# Design review: a nanobody against a Comamonadaceae globin-like protein

Target, a globin-like protein from Comamonadaceae: MDTTAKRPLDADSITALVYGFYADVRADAQLGPLFDRAIGAHWDAHLARMVDFWSTVALGARSFKGDVFGKHMAVQGVEPGHFAIWLRLWGQRTDALFEPEVARELQQAAQGIARNLFRGYFG

Starting nanobody (VHH): QLQLVESGGGLVQAGGSLRLSCTASGFSATMGWFRQGPGKEREFVASITLISRKTYYADSVKGRFTISRDNAKNTLYLQMNSLKSEDTAVYYCATSLSLRYRGRLPERYDYWGKGTRVTVSS

Folding the sequences together gives this model.
């Protein structure tokens, strides 16, 4: 991807963000095994659900139904440092795809999600 | 499922004040308060956005009610001053997952609390 050509926020760029981000997660030495173990054979369904979620969050779509928090609380082996890696990878992808204002907005949303999950895991 | 728990309702004399709270168990973008009085349709009271914290109020409560949020605690507040008998209602906390939604239409809110009752006596 041309690192100087930013994309508008739309369904296609959200799809690119989600797929690219999770490719980065799966390639990460710490997050990859954690997510592969948790998701197993259901990666296609997971990615589709995350596209629906981020389309709802970022674009106002009404496609997402589900329990993001409950499913995350069932994941084993989550440690505090995993959130820092997760947020760094999200930051890298959002910075690469979008103008600074959009990237910051998506990063702030992800930080809010991470904060709530962190509290659920570690008190 | 994301859960919203309201608190702070009760009986208060006209002219008094009351503060409602709502804690969300998960991510919320726009948060809002709605109310339903006896024999009435549910109506919008106030909403607040996540990032810029822009606030929106129904005309009937402007200047008397203040909505605020604590994003670190995932908690929404409604400070109600100069209460009137027509403010008597069950107050509902609601959230939207969307960063773009501006907060007036109940069908655009994804999750709802059970409500907390406010009774304003004369």
């Amino acid at each position: 991807m041309d690192t100087t050509a930013k994309r508008p926020l739309d369904a296609d760029s959200i799809t690119a963000l989600v797929y690219g981000f999770y490719a980065d997660v799966r390639a990460d030495a710490q997050l990859g095994p954690l997510f592969d173990r948790a998701i197993g054979a259901h990666w296609d369904a997971h990615l589709a659900r995350m596209v629906d979620f981020w389309s709802t969050v970022a674009l106002g779509a009404r496609s997402f139904k589900g329990d993001v928090f409950g499913k995350h609380m069932a994941v084993q082996g989550v440690e505090p440092g995993h959130f820092a890696i997760w947020l760094r990878l999200w930051g890298q992808r959002t910075d690469a795809l979008f103008e600074p204002e959009v990237a910051r907005e998506l990063q702030q949303a992800a930080q809010g999600i991470a904060r709530n999950l962190f509290r659920g895991y570690f008190g | 499922q994301l859960q919203l728990v309201e608190s702070g309702g009760g009986l208060v004399q006209a002219g008094g004040s009351l503060r409602l709270s709502c804690t969300a168990s998960g991510f919320s973008a726009t948060m809002g308060w709605f109310r339903q009085g006896p024999g009435k349709e549910r109506e919008f009271v106030a909403s607040i956005t996540l990032i810029s914290r822009k606030t929106y109020y129904a005309d009937s409560v402007k200047g008397r009610f203040t909505i605020s949020r604590d994003n670190a605690k995932n908690t929404l507040y409604l400070q109600m001053n100069s209460l009137k008998s027509e403010d008597t209602a069950v107050y509902y906390c609601a959230t939207s997952l969307s960063l773009r939604y501006r907060g007036r239409l109940p069908e655009r809110y994804d999750y709802w609390g059970k409500g907390t009752r406010v009774t304003v006596s004369s």

The site combines two helical stretches of the target, Phe53 to Val57 and Glu101 to Arg119, with loop residues including Gly60, Arg62 and Phe64. Target Val57, Ala109 and Ile113 offer hydrophobic surface, while Glu105 and Arg62 offer opposite charges.

All structures here are computed, and every statement about binding is a prediction from a modelled interface, not a measurement. Each variant is compared with the parent sequence, the best design up to that point. Changes are always in the binder, and numbering runs sequentially along each chain instead of following an antibody scheme.

## The surface around target Val57 and Glu105

Leu99→Trp makes the modelled interaction much weaker. The parent's leucine rests against target Val57 and Glu105 and shares a main-chain hydrogen bond with Val57. With tryptophan, the binder has no reliable placement, perhaps because the large ring prevents the two backbones from meeting.

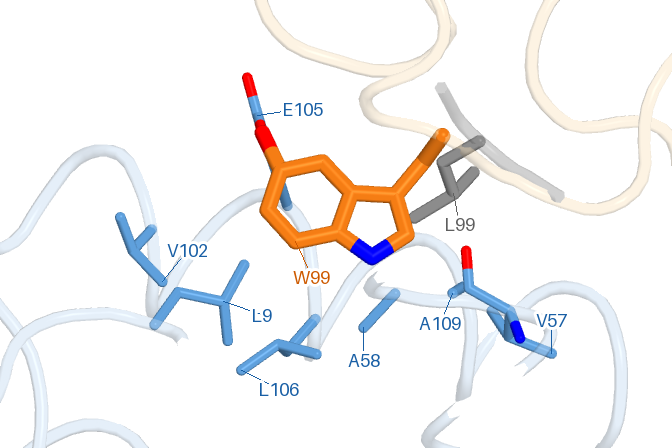
Leu99→Trp near target Val57, Glu105 and Ala109, with the old side chain gray, the new one orange and target residues blue. Dashes in these pictures mark polar contacts in a single prediction; only those that persist from model to model count as bonds in the text.

With Phe27→Arg, computed binding goes down sharply. Phenylalanine covers target Val57, Ala109 and Ile113, whereas the arginine variant's position is uncertain. These nonpolar partners probably offer nothing to compensate for burying a charge.

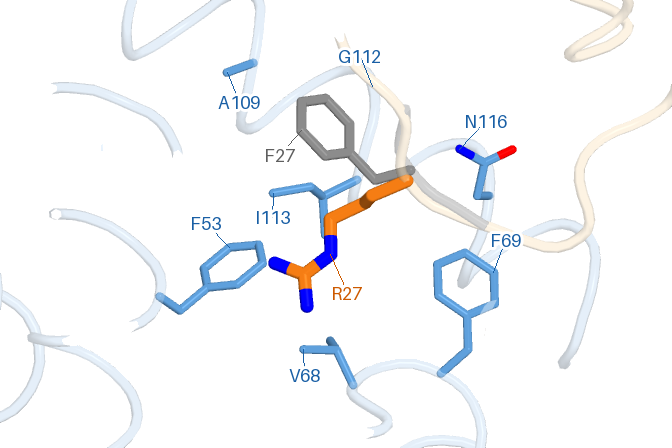
Phe27→Arg, laid onto the parent's pose, near target Phe53, Ala109 and Ile113.

Phe27→Leu also leaves the modelled interaction far weaker. No dependable arrangement replaces the ring's contacts with target Val57, Ala109 and Ile113. Since leucine is nonpolar too, the patch seems to need the size or flat shape of phenylalanine as well.

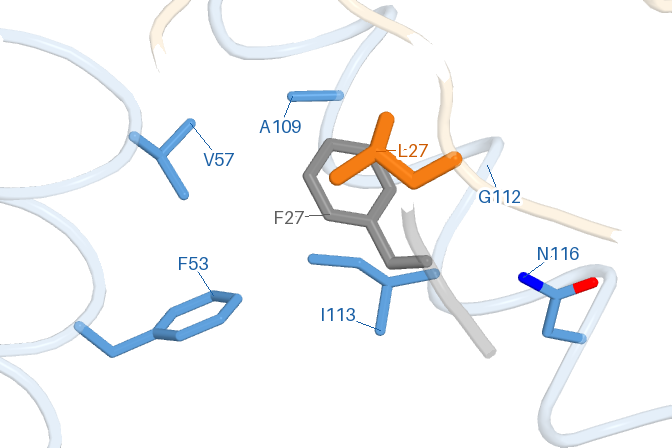
Phe27→Leu beside target Val57, Ala109 and Ile113.

Arg100→Ser sends computed binding far down. The arginine forms a salt bridge with target Glu105, hydrogen-bonds to the backbone of Ala58 and lies against Leu59. Serine is presumably too short to replace these links, though the variant's geometry is unresolved.

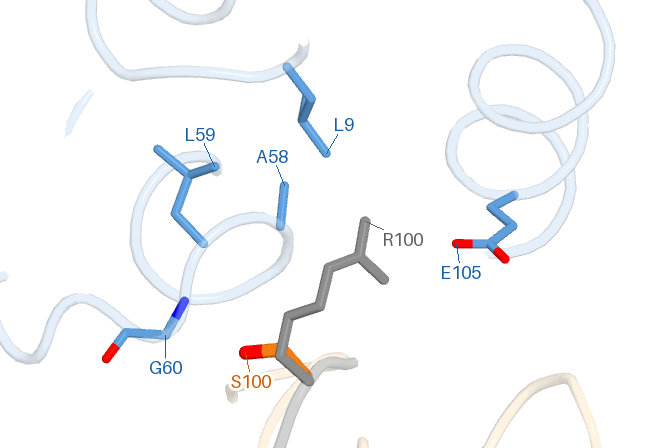
Arg100→Ser with target Ala58, Leu59 and Glu105.

For Arg100→Leu, the modelled interaction gets much weaker, and no trustworthy pose emerges. Leucine could in principle mimic arginine's packing against target Leu59, but its side chain cannot bond to Glu105 or Ala58. Together with serine, it suggests that reach and charge matter here.

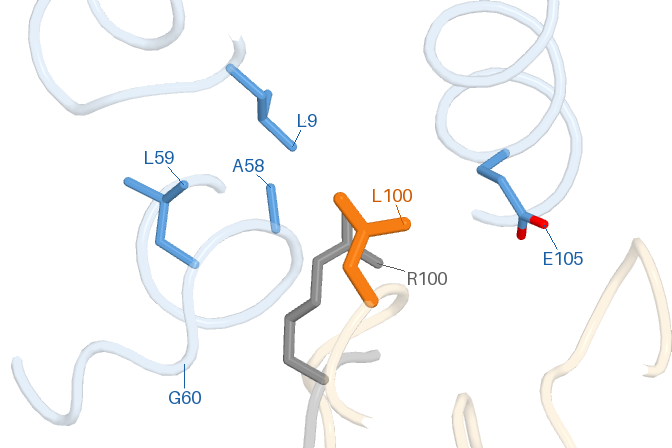
Arg100→Leu with target Ala58, Leu59 and Glu105.

Leu99→Lys brings a steep drop in computed binding. Although the original leucine touches acidic target Glu105, a positive charge here yields no convincing complex. Taken with the tryptophan result, this points to a need for a medium-sized hydrophobe against target Val57.

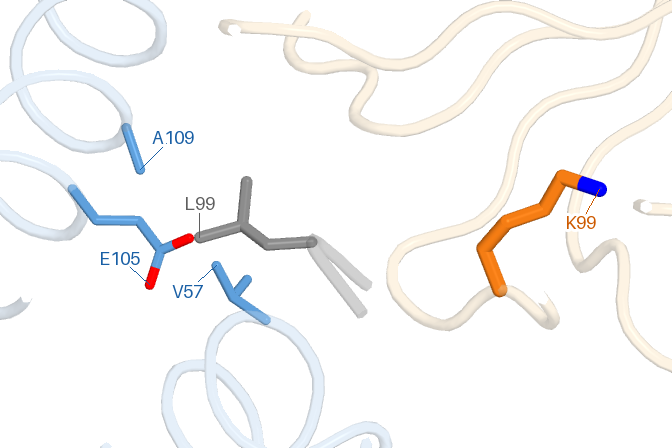
Leu99→Lys, superimposed on the parent's pose, near target Val57, Glu105 and Ala109.

## Along the target helix from Glu105 to Asn116

With Gly26→Val, the modelled interaction gets stronger. Glycine only grazes target Asn116, while the valine's backbone hydrogen-bonds to it. Binder Phe27 adds contact with target Gly112, and binder Gln1 loses its backbone hydrogen bond to target Asp67. Valine may help by restricting a flexible loop. The change joins the parent sequence.

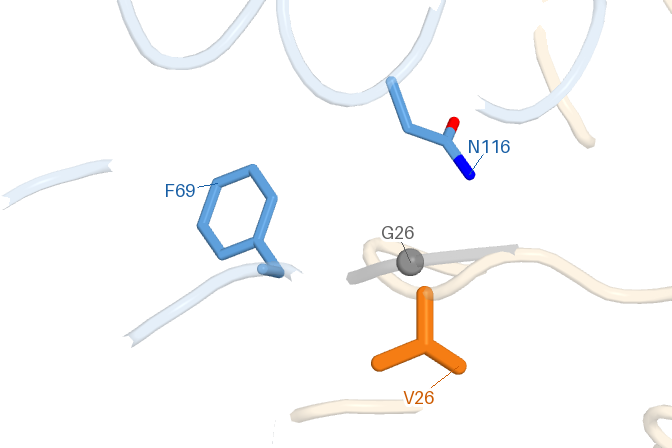
Gly26→Val beside target Phe69 and Asn116.

Ile51→Phe lowers computed binding by a wide margin. Both side chains sit against target Glu105 and Gln108, so the contacts do not explain the loss. The aromatic ring may simply fit this helix surface less well.

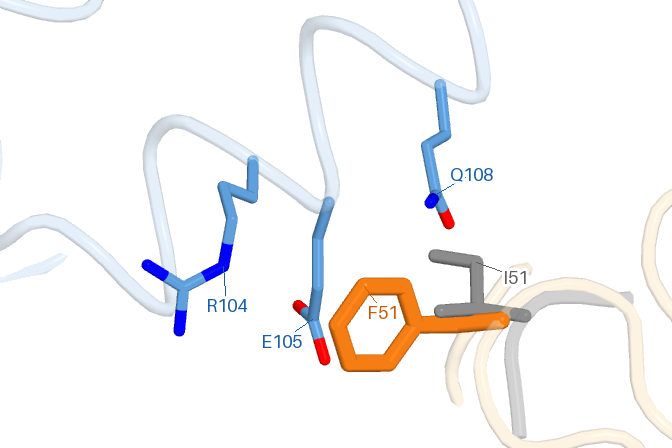
Ile51→Phe near target Arg104, Glu105 and Gln108.

## The target loop at Gly60 and Arg62

Ser98→Asn weakens the modelled interaction. Serine lightly brushes target Thr56, Val57 and Gly60. Asparagine settles against Gly60, but binder Arg100 loses its hydrogen bond to target Ala58 and its packing with Leu59. The new contact apparently does not repay that cost.

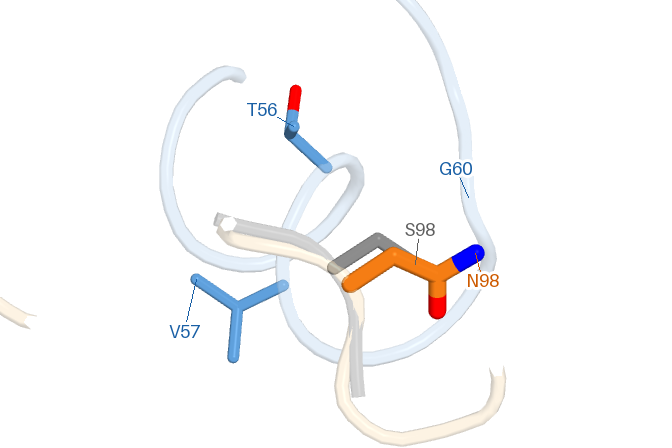
Ser98→Asn with target Thr56, Val57 and Gly60.

After Ser98→Glu, computed binding goes up. In place of serine's faint contacts, glutamate lies against target Gly60 and Arg62 and forms a salt bridge with the latter, as binder Asp110 now does too. Binder Arg100 loses the same contacts as in the asparagine variant, so charge pairing is the likely difference. This variant becomes the parent sequence.

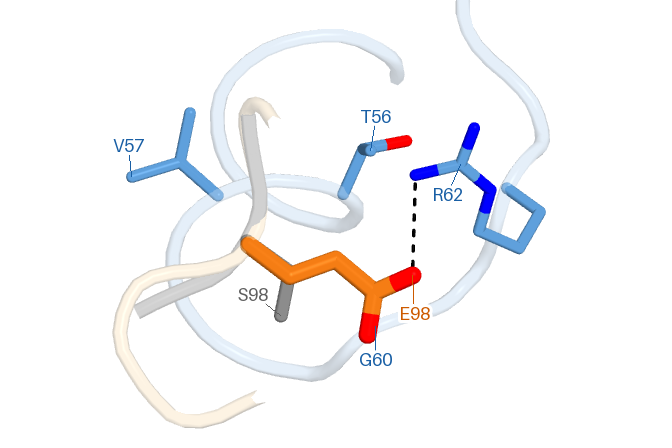
Ser98→Glu with target Thr56, Val57, Gly60 and Arg62.

Arg108→Glu makes the modelled interaction far weaker. Binder Arg108 lies near the like charge of target Arg62, so a reversal looks attractive, yet the variant cannot be placed with confidence. The contacts do not account for this. One possibility is that another acid near binder Glu98 and Asp110 unsettles their loop.

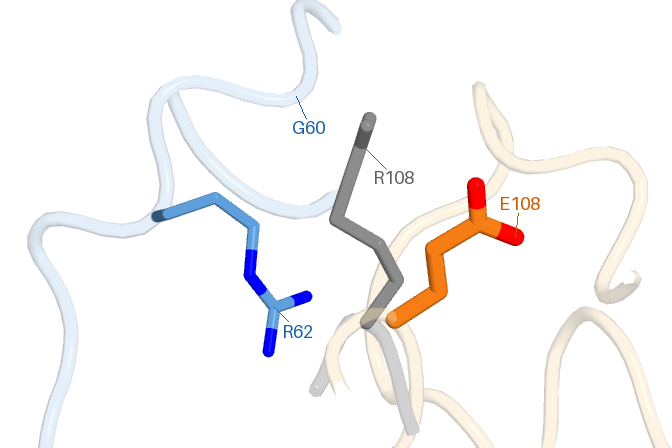
Arg108→Glu, overlaid on the parent's pose, near target Gly60 and Arg62.

## The target's helical face and neighbouring loop

Ser52→Lys raises computed binding. Serine has no consistent target contact, and lysine only just reaches target Glu101. The backbone of binder Ala72 also regains a hydrogen bond to target Arg119 that is present in the starting design. Loose attraction to the glutamate may contribute, although no salt bridge appears. Lys52 is carried forward.

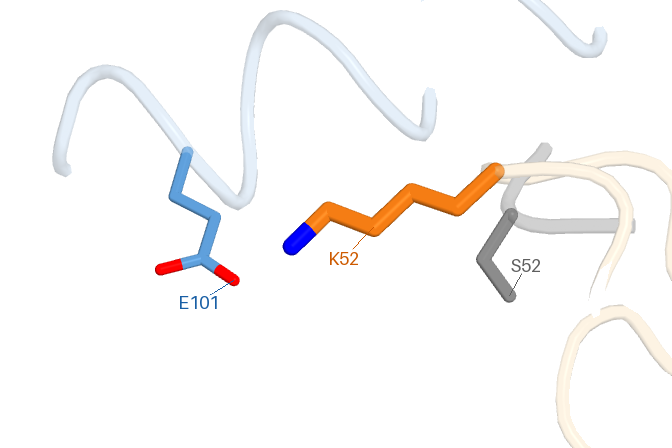
Ser52→Lys near target Glu101.

When Arg108→Glu is made in the parent sequence carrying Lys52, computed binding again goes down steeply. Arginine still sits close to target Arg62, and glutamate still gives no reliable pose. Whatever Arg108 contributes seems to outweigh the apparent repulsion.

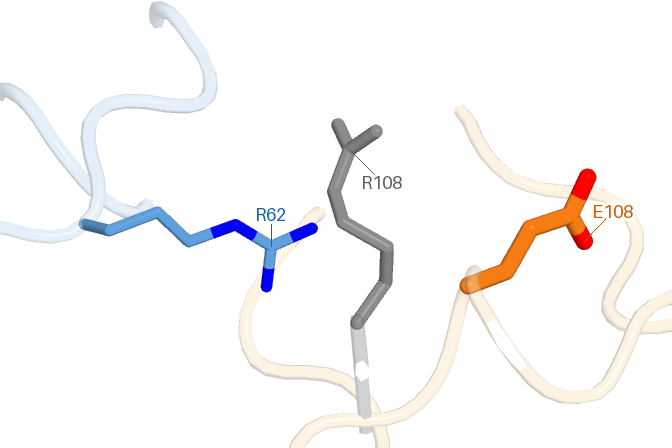
Arg108→Glu beside target Arg62.

With Ile51→Ser, the modelled interaction gets weaker. Packing against target Glu105 and Gln108 dwindles to a faint touch on Gln108. Binder Leu50 picks up contacts with target Gln108 and Ala109, and binder Leu99 with target Glu105. However, binder Phe27 leaves target Val57, and binder Ala72 loses its bond to target Arg119. Given the phenylalanine result, an intermediate size appears to suit position 51.

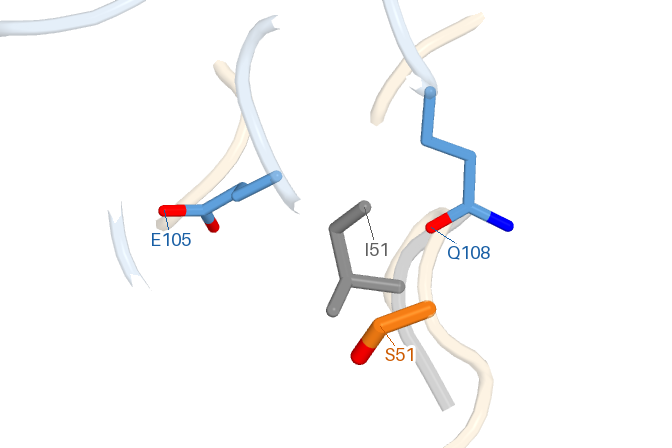
Ile51→Ser with target Glu105 and Gln108.

Phe27→Ile takes computed binding down a long way. The parent's ring spans target Val57, Ala109, Gly112 and Ile113. Isoleucine keeps only Ile113 of these and meets target Phe53, Val68 and Phe69 instead. As with leucine, a branched aliphatic group seems a poor substitute for the flat ring.

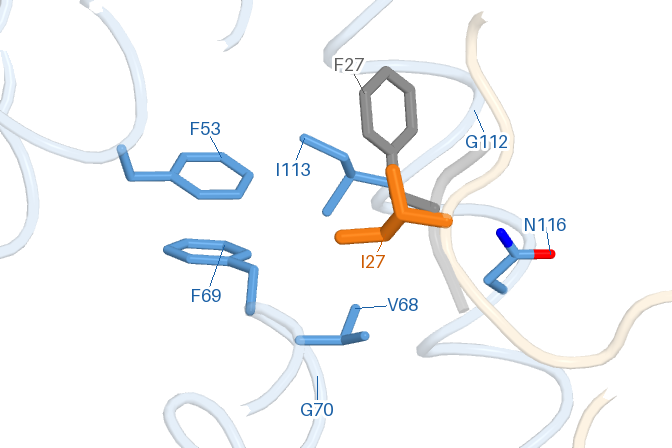
Phe27→Ile among target Phe53, Val68, Phe69 and Ile113.

Asp110→Gln gives a weaker modelled interaction. Aspartate's salt bridge to target Arg62 disappears, and glutamine finds no lasting target partner. Binder Glu98 also loses its bridge and packing with that arginine, and binder Leu97 parts from target Phe64, though binder Arg108 gains packing against target Arg62. The two acids may therefore hold the target loop cooperatively.

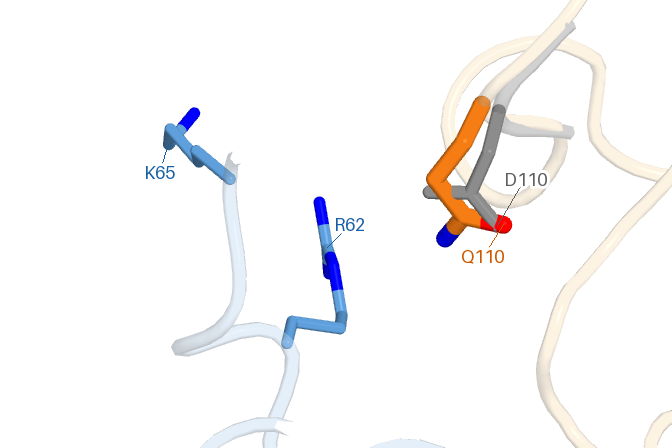
Asp110→Gln near target Arg62 and Lys65.

## The interface as a whole

The best design carries Gly26→Val, Ser52→Lys and Ser98→Glu. Its modelled interaction is much stronger than that of the starting nanobody, and its interface is predicted with confidence.

Its sequence: QLQLVESGGGLVQAGGSLRLSCTASVFSATMGWFRQGPGKEREFVASITLIKRKTYYADSVKGRFTISRDNAKNTLYLQMNSLKSEDTAVYYCATSLELRYRGRLPERYDYWGKGTRVTVSS

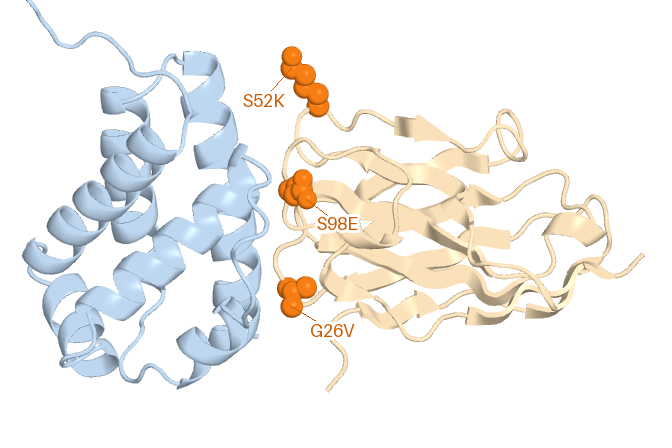
The whole final complex, with the target pale blue, the binder pale orange and side chains that differ from the start as orange spheres.

The predictions favor a closely fitted hydrophobic centre: binder Phe27 over target Val57, Ala109, Gly112 and Ile113, binder Leu99 against target Val57 and Ala109, and binder Ile51 against target Glu105 and Gln108. Around it they favor complementary charges, with binder Arg100 paired to target Glu105, binder Glu98 and Asp110 sharing target Arg62, and binder Lys52 near target Glu101. Valine is preferred to glycine at binder position 26, where the backbone bonds to target Asn116.

They argue against aliphatic or basic replacements for the ring at binder position 27, a bulky ring or positive charge at 99, and a much larger or smaller residue at 51. They also disfavor neutralizing positions 100 or 110, placing a neutral amide at 98, and reversing the charge of binder Arg108, despite its closeness to target Arg62.